The target was 2-amino-4-hydroxy-6-hydroxymethyldihydropteridine pyrophosphokinase, a folate-pathway enzyme from Prevotella. Its site was mostly helical, running from a patch of tyrosine and proline rings to a polar end bearing histidine and glutamate.

Target sequence: MKTIITLGSNCHQEQNIHKAQIRLRQTFPGINFTKEEWTEPIGIVSDRFLNCMGSFETSYPLEYIQTCLKEIEIELGDSHENHQQGIVLIDLDLICYGDKKFKEIIWQK

Starting 70-residue minibinder: SDPEFEKHVEALMEIVLENFERGSAEYAERMENAESEGELEEIRDDYQYFLMQSANRAATLEMLLEEARQ

Computed backbone of the complex, before any changes:
Amino acid sequence: MKTIITLGSNCHQEQNIHKAQIRLRQTFPGINFTKEEWTEPIGIVSDRFLNCMGSFETSYPLEYIQTCLKEIEIELGDSHENHQQGIVLIDLDLICYGDKKFKEIIWQK
Amino acid sequence: SDPEFEKHVEALMEIVLENFERGSAEYAERMENAESEGELEEIRDDYQYFLMQSANRAATLEMLLEEARQ
């Protein structure tokens, strides 16, 4: 399964992206990252976002991949409260898993 | 059975438990340091959501573990 994720942070951005990349390499050997790019926040008052994409091949189930991503977010200090305040220490979003395409969804409850 | 996947699921379960223990301790500290009843209620609500989501992920991993062992 070709798997693509996005990494995003608007707070301590370089540090948090680097931490996430280290953990993702440990979790998904062979993951490759694109060049990091800055973007302006849309619809909120916050610091800029630093983003990149990661790509890897896996034979493991979707639910395993989703759980790995969520646990890395938690480990790096992401919280429900921070998101309510517009602070994104780290977001790890699944973009595709094989033929499955995902939309970016801001609400996840 | 898939023994290599089983090991990966077991390792992830350990991470889930570590994150749960650390997160629970952080919520306990925040509740002790809350400065108002309104702040305390918000922290408790967020903690209940954290507990529910942690339990859901643990249940998902138990299911995957059973599948890997068959």

All structures and binding outcomes here were computed, and none was tested experimentally.

Two binder helices covered the site. The binder's Phe5, His8 and Leu64 met the patch formed by target Tyr60, Pro61 and Tyr64. Its Leu12, Asn19 and Arg57 surrounded target Glu71, while its Arg30, Asp46 and Tyr49 faced target His80 and Glu81.

In trial 1, with His8 to Ile and Val16 to Glu in place, predicted engagement was far worse than at the start. His8 had hydrogen-bonded to target Tyr60, and Val16 had rested on target Glu71. The variant could not be placed reliably, so a lost bond and repulsion between glutamates were only possible causes.

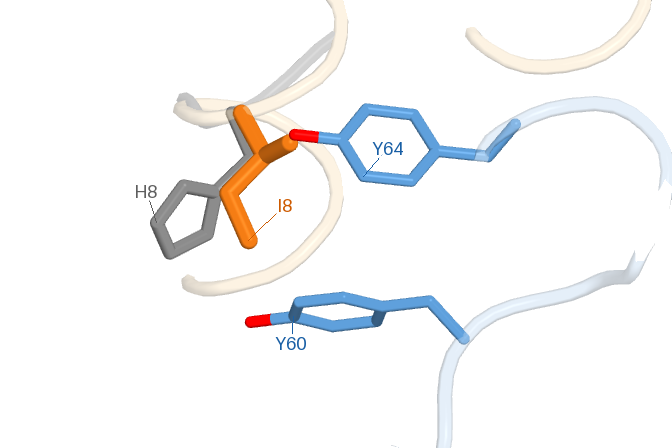
His8 to Ile overlaid on the earlier pose by target Tyr60 and Tyr64, with the old side chain gray, the new orange and target residues blue. Each close-up shows one of several predicted models, with close polar atoms joined by dashes; the discussion ignores those that don't recur across predictions.

Trial 2, Phe5 to Met with Arg22 to Glu, was a large downgrade to predicted binding. Phe5 had spanned target Tyr60, Pro61 and Tyr64, whereas Arg22 had only grazed target Ile74 and Glu75. No dependable pose emerged; removing the ring or placing an acid near Glu75 may have hurt.

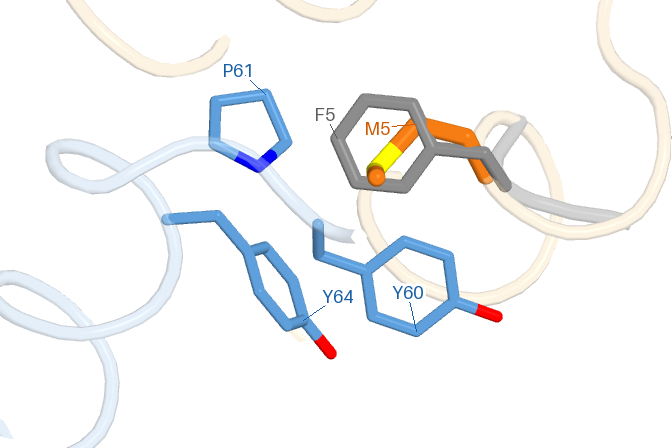
Phe5 to Met overlaid on the earlier pose by target Tyr60, Pro61 and Tyr64.

With Asp46 to Asn in trial 3, predicted binding improved. Asp46 had hydrogen-bonded to target His80 but sat near the like charge of target Glu81. The neutral amide settled against Glu81, and binder Tyr27 gained a hydrogen bond to that glutamate. Easing repulsion plausibly helped in this setting, and the edit was kept.

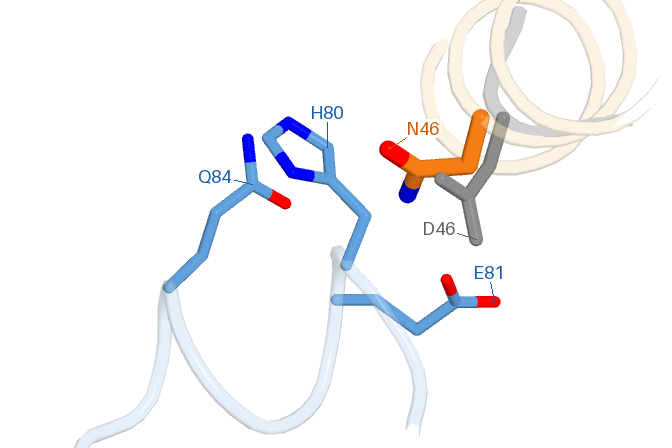
Asp46 to Asn beside target His80, Glu81 and Gln84.

Trial 4, Phe5 to Leu with Asn46 to Asp, gave a large loss of predicted affinity against the best design so far. Leu5 fell short of target Tyr64, Asp46 again brought negative charge near target Glu81, and binder Tyr27 lost its hold there. Disturbing both ends together may have compounded the cost.

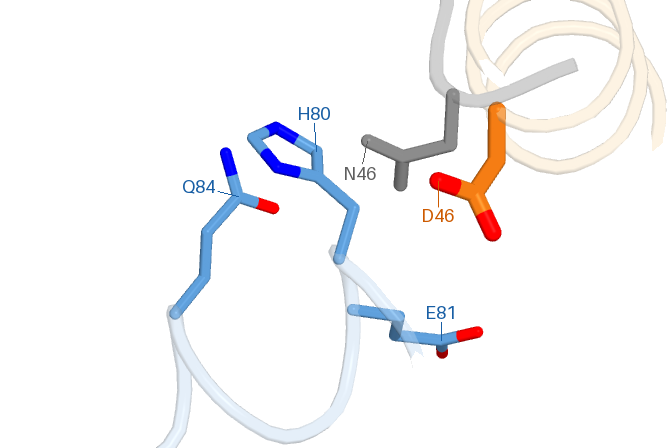
Asn46 to Asp beside target His80, Glu81 and Gln84.

In trial 5's variant, Phe5 to Glu with His8 to Glu, the modeled interaction was greatly weakened. Both rings had lain against target Tyr60 and Tyr64. The new placement was uncertain, but carboxylates, which are costly to strip of water, probably suited this aromatic patch poorly.

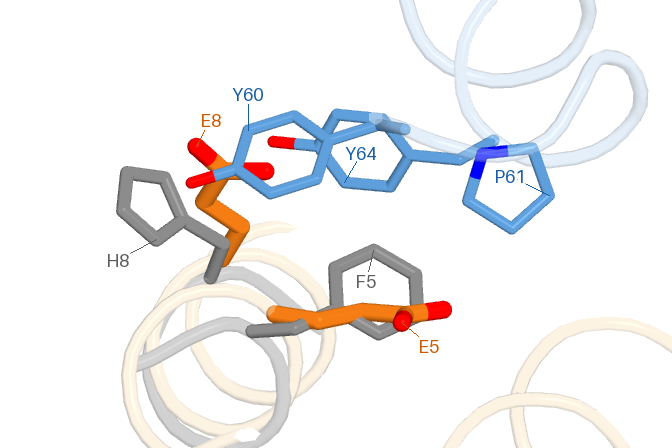
Phe5 to Glu and His8 to Glu overlaid on the earlier pose by target Tyr60, Pro61 and Tyr64.

Tyr49 to Leu with Arg57 to Lys, in trial 6, was predicted to strongly disfavor complex formation. Tyr49 had leaned on target His80, while Arg57 had lain along target Thr67 and Lys70 and formed a salt bridge with Glu71. Without a trustworthy pose, the contacts could not explain the loss.

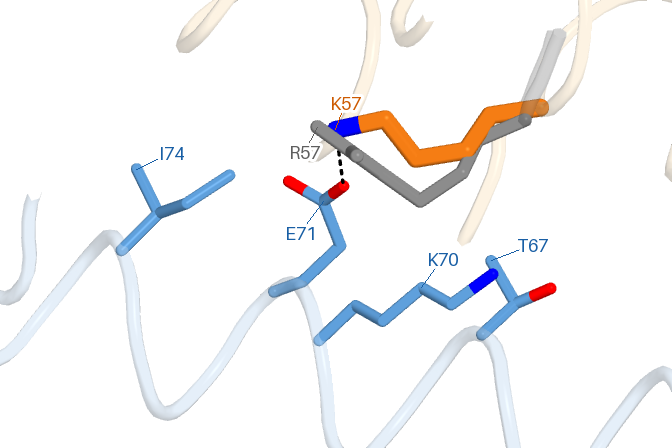
Arg57 to Lys beside target Thr67, Lys70, Glu71 and Ile74.

With Val9 to Ile and Tyr49 to Glu in place, trial 7 was predicted to engage the target better than the best design so far. The larger Ile9 turned a glancing touch on target Tyr64 into packing. Glu49 gave up the contact with target His80, and binder Asn46 gained a hydrogen bond to target Glu81. Either edit could have helped, and both were kept.

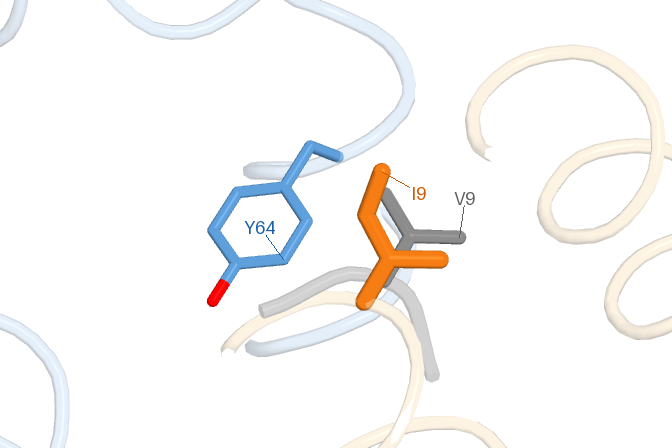
Val9 to Ile beside target Tyr64.

Trial 8, Arg30 to Lys with Phe50 to His, was a downgrade to modeled binding. Lys30 preserved the salt bridge to target Glu81, and His50 lost only a faint contact with target Ile74. These small changes did not clearly explain the result.

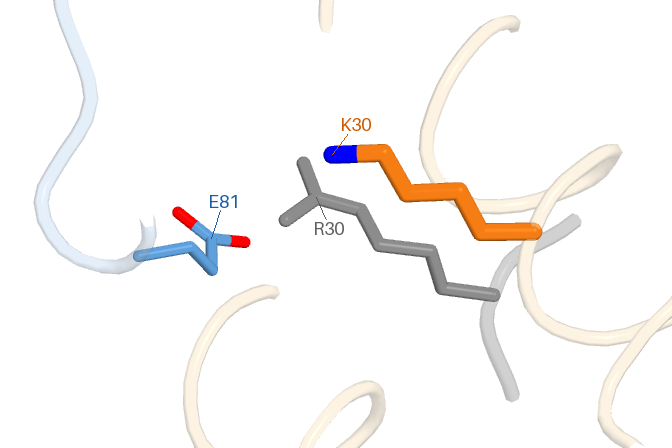
Arg30 to Lys beside target Glu81.

With Leu12 to Val and Phe50 to Val in trial 9, predicted binding weakened sharply. Val12 still met target Tyr64 and Cys68 but no longer reached Thr67 or Glu71, suggesting an underfilled center. Val50 also left target Ile74, and binder Tyr27 released target Glu81, so the cause may have been shared.

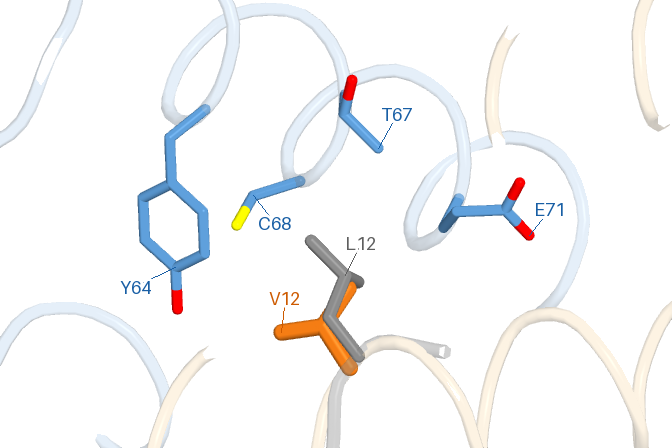
Leu12 to Val beside target Tyr64, Thr67, Cys68 and Glu71.

Trial 10, Gly23 to Val with Gln53 to Glu, brought a gain in predicted affinity. Neither position had made a lasting contact before. Now Val23 brushed target Ile74, and Glu53 hydrogen-bonded to target His80. A carboxylate accepts hydrogen bonds well, and replacing glycine may have steadied the helix. Both edits were carried forward.

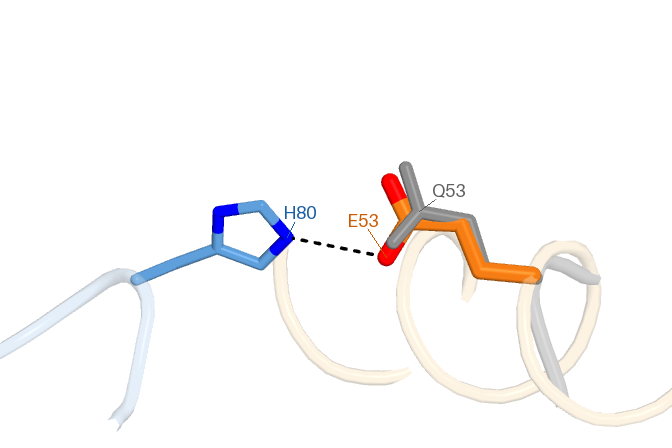
Gln53 to Glu beside target His80.

In trial 11's variant, Phe5 to Leu with Arg57 to Lys, the computed interaction was weakened. Leu5 missed target Tyr64, while Lys57 kept the salt bridge to target Glu71 but lost touch with Lys70. Arginine's broad tip may have offered more than charge, though the pairing left that unproven.

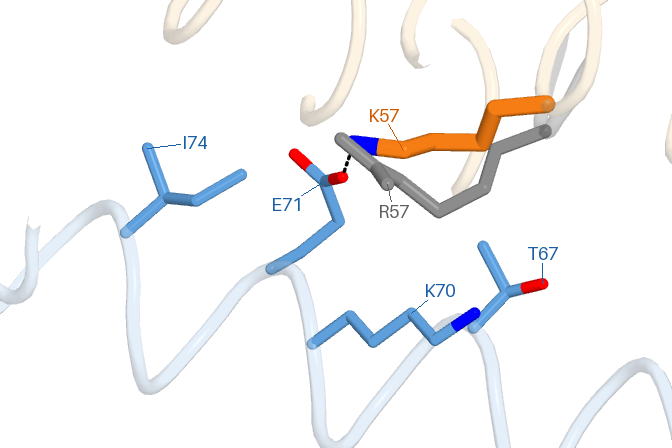
Arg57 to Lys beside target Thr67, Lys70, Glu71 and Ile74.

Phe5 to Leu with Glu49 to Tyr, in trial 12, was predicted to leave complex formation about the same, and neither was kept. Tyr49 rested on target His80, as Glu49 by then did. Leu5 again missed target Tyr64, but binder Ile9, whose contact there had lapsed, regained it and perhaps compensated.

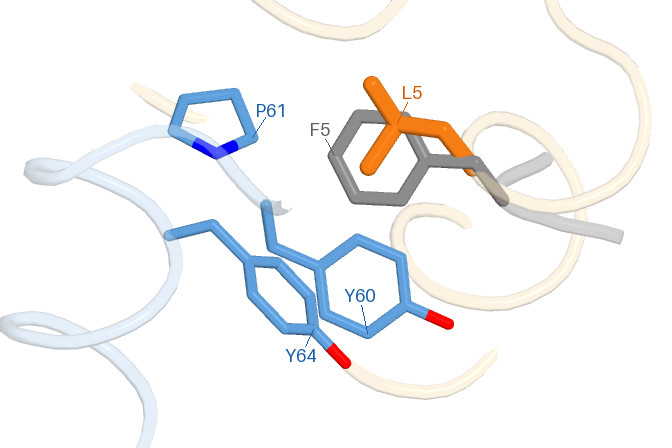
Phe5 to Leu beside target Tyr60, Pro61 and Tyr64.

With Val16 to Lys and Asp45 to Ala in place, trial 13 was predicted to engage the target about as well as the best design so far, which stood. Lys16 lay against target Glu71 as valine had, without forming a salt bridge. Binder position 45 had no consistent contact before or after.

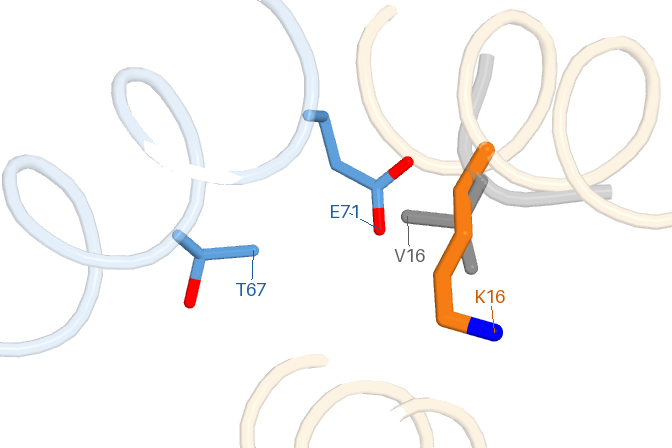
Val16 to Lys beside target Thr67 and Glu71.

Trial 14, Val16 to Lys with Arg44 to Gln, was neutral for predicted binding and was not adopted. Binder position 44 stayed out of the interface, and Lys16 again simply touched target Glu71. A nearby opposite charge apparently did not guarantee a useful pairing.

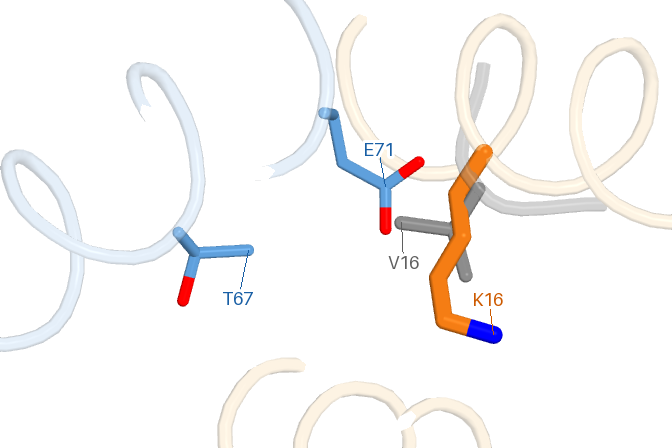
Val16 to Lys beside target Thr67 and Glu71.

With Leu12 to Met and Glu49 to Gln in trial 15, predicted binding held steady, and neither was retained. Met12 kept target Cys68 and Glu71 but lost Tyr64 and Thr67, and Gln49 left target His80. New packing by binder Ile9 on Tyr64 and binder Arg57 on Glu71 may have offset this.

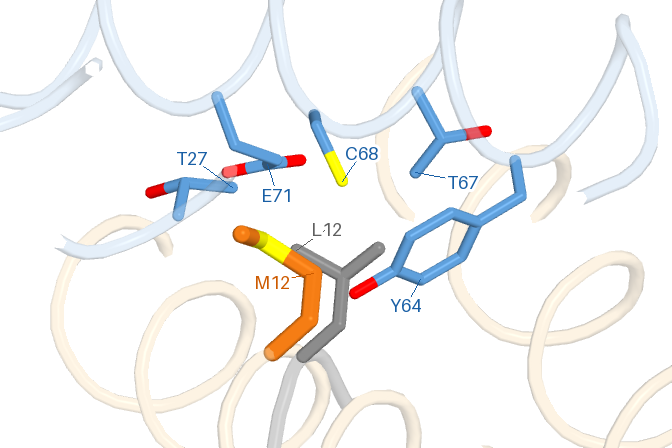
Leu12 to Met beside target Tyr64, Thr67, Cys68 and Glu71.

Trial 16, Asn19 to Ile with Arg57 to Lys, produced a large loss of predicted affinity. Asn19 had hydrogen-bonded to the backbone and side chain of target Glu71. Isoleucine filled the space but could make neither bond, which probably contributed, although Lys57 also lost target Lys70.

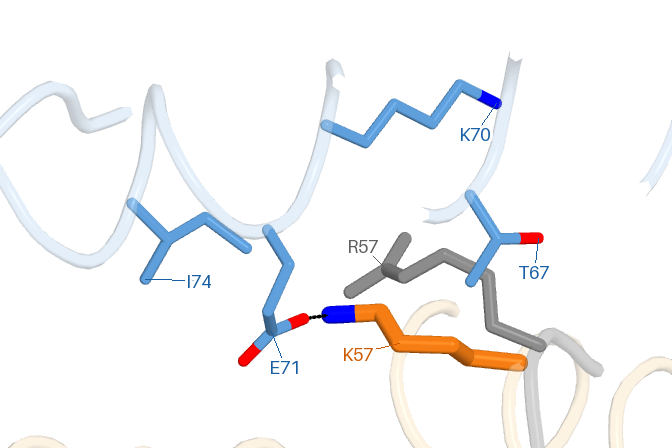
Arg57 to Lys beside target Thr67, Lys70, Glu71 and Ile74.

In trial 17's Asn46 to Asp variant, the modeled interaction was preserved, and Asn46 stayed. Hydrogen bonds from binder Asn46 and Tyr27 to target Glu81 vanished, and Asp46 lay against target His80 instead. It may thus have avoided the earlier repulsion, suggesting that asparagine's advantage depended on its surroundings.

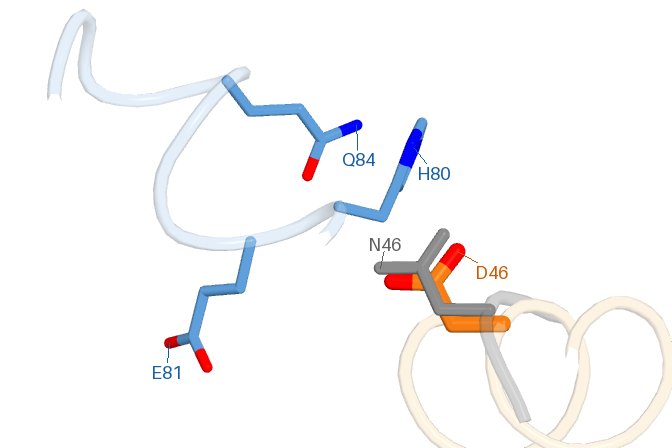
Asn46 to Asp beside target His80, Glu81 and Gln84.

Leu64 to Ile, in trial 18, was expected to leave complex formation essentially unaffected and was not kept. Ile64 held target Glu63 and Tyr64 but lost Pro61, while binder Ile9 closed onto Tyr64. This edge seemed to accept either hydrophobic shape.

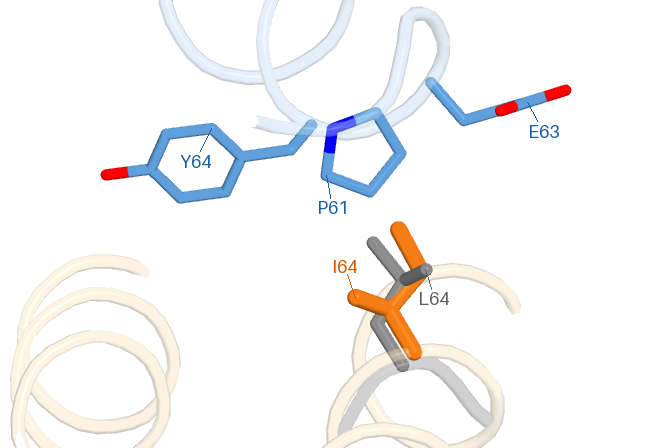
Leu64 to Ile beside target Pro61, Glu63 and Tyr64.

The best design overall came from trial 10 and carried Val9 to Ile, Gly23 to Val, Asp46 to Asn, Tyr49 to Glu and Gln53 to Glu. It was predicted to bind far better than the start, with a confidently modeled interface.

Final sequence: SDPEFEKHIEALMEIVLENFERVSAEYAERMENAESEGELEEIRDNYQEFLMESANRAATLEMLLEEARQ

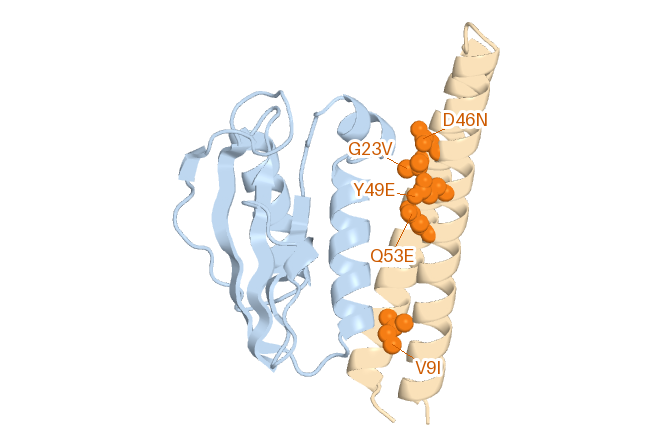
The final complex, with the target pale blue, the binder pale orange and side chains changed from the start as orange spheres.

Over target Tyr60, Pro61 and Tyr64, the predictions favored rings and hydrophobic side chains: binder Phe5, His8, Ile9, and Leu or Ile at 64. Around target Glu71, they favored Leu or Met at binder position 12, a hydrogen-bonding Asn19 and a salt-bridging Arg57. At the polar end, they favored binder Glu53 toward target His80, and binder Tyr27, Arg30 and Asn46 around target Glu81, although Asp46 was tolerated in the final setting.

The choices to avoid, all inferred from paired edits, were acids at binder positions 5, 8, 16 and 22, a short side chain at 12, a nonpolar one at 19, lysine at 30 or 57, and replacement of Phe50.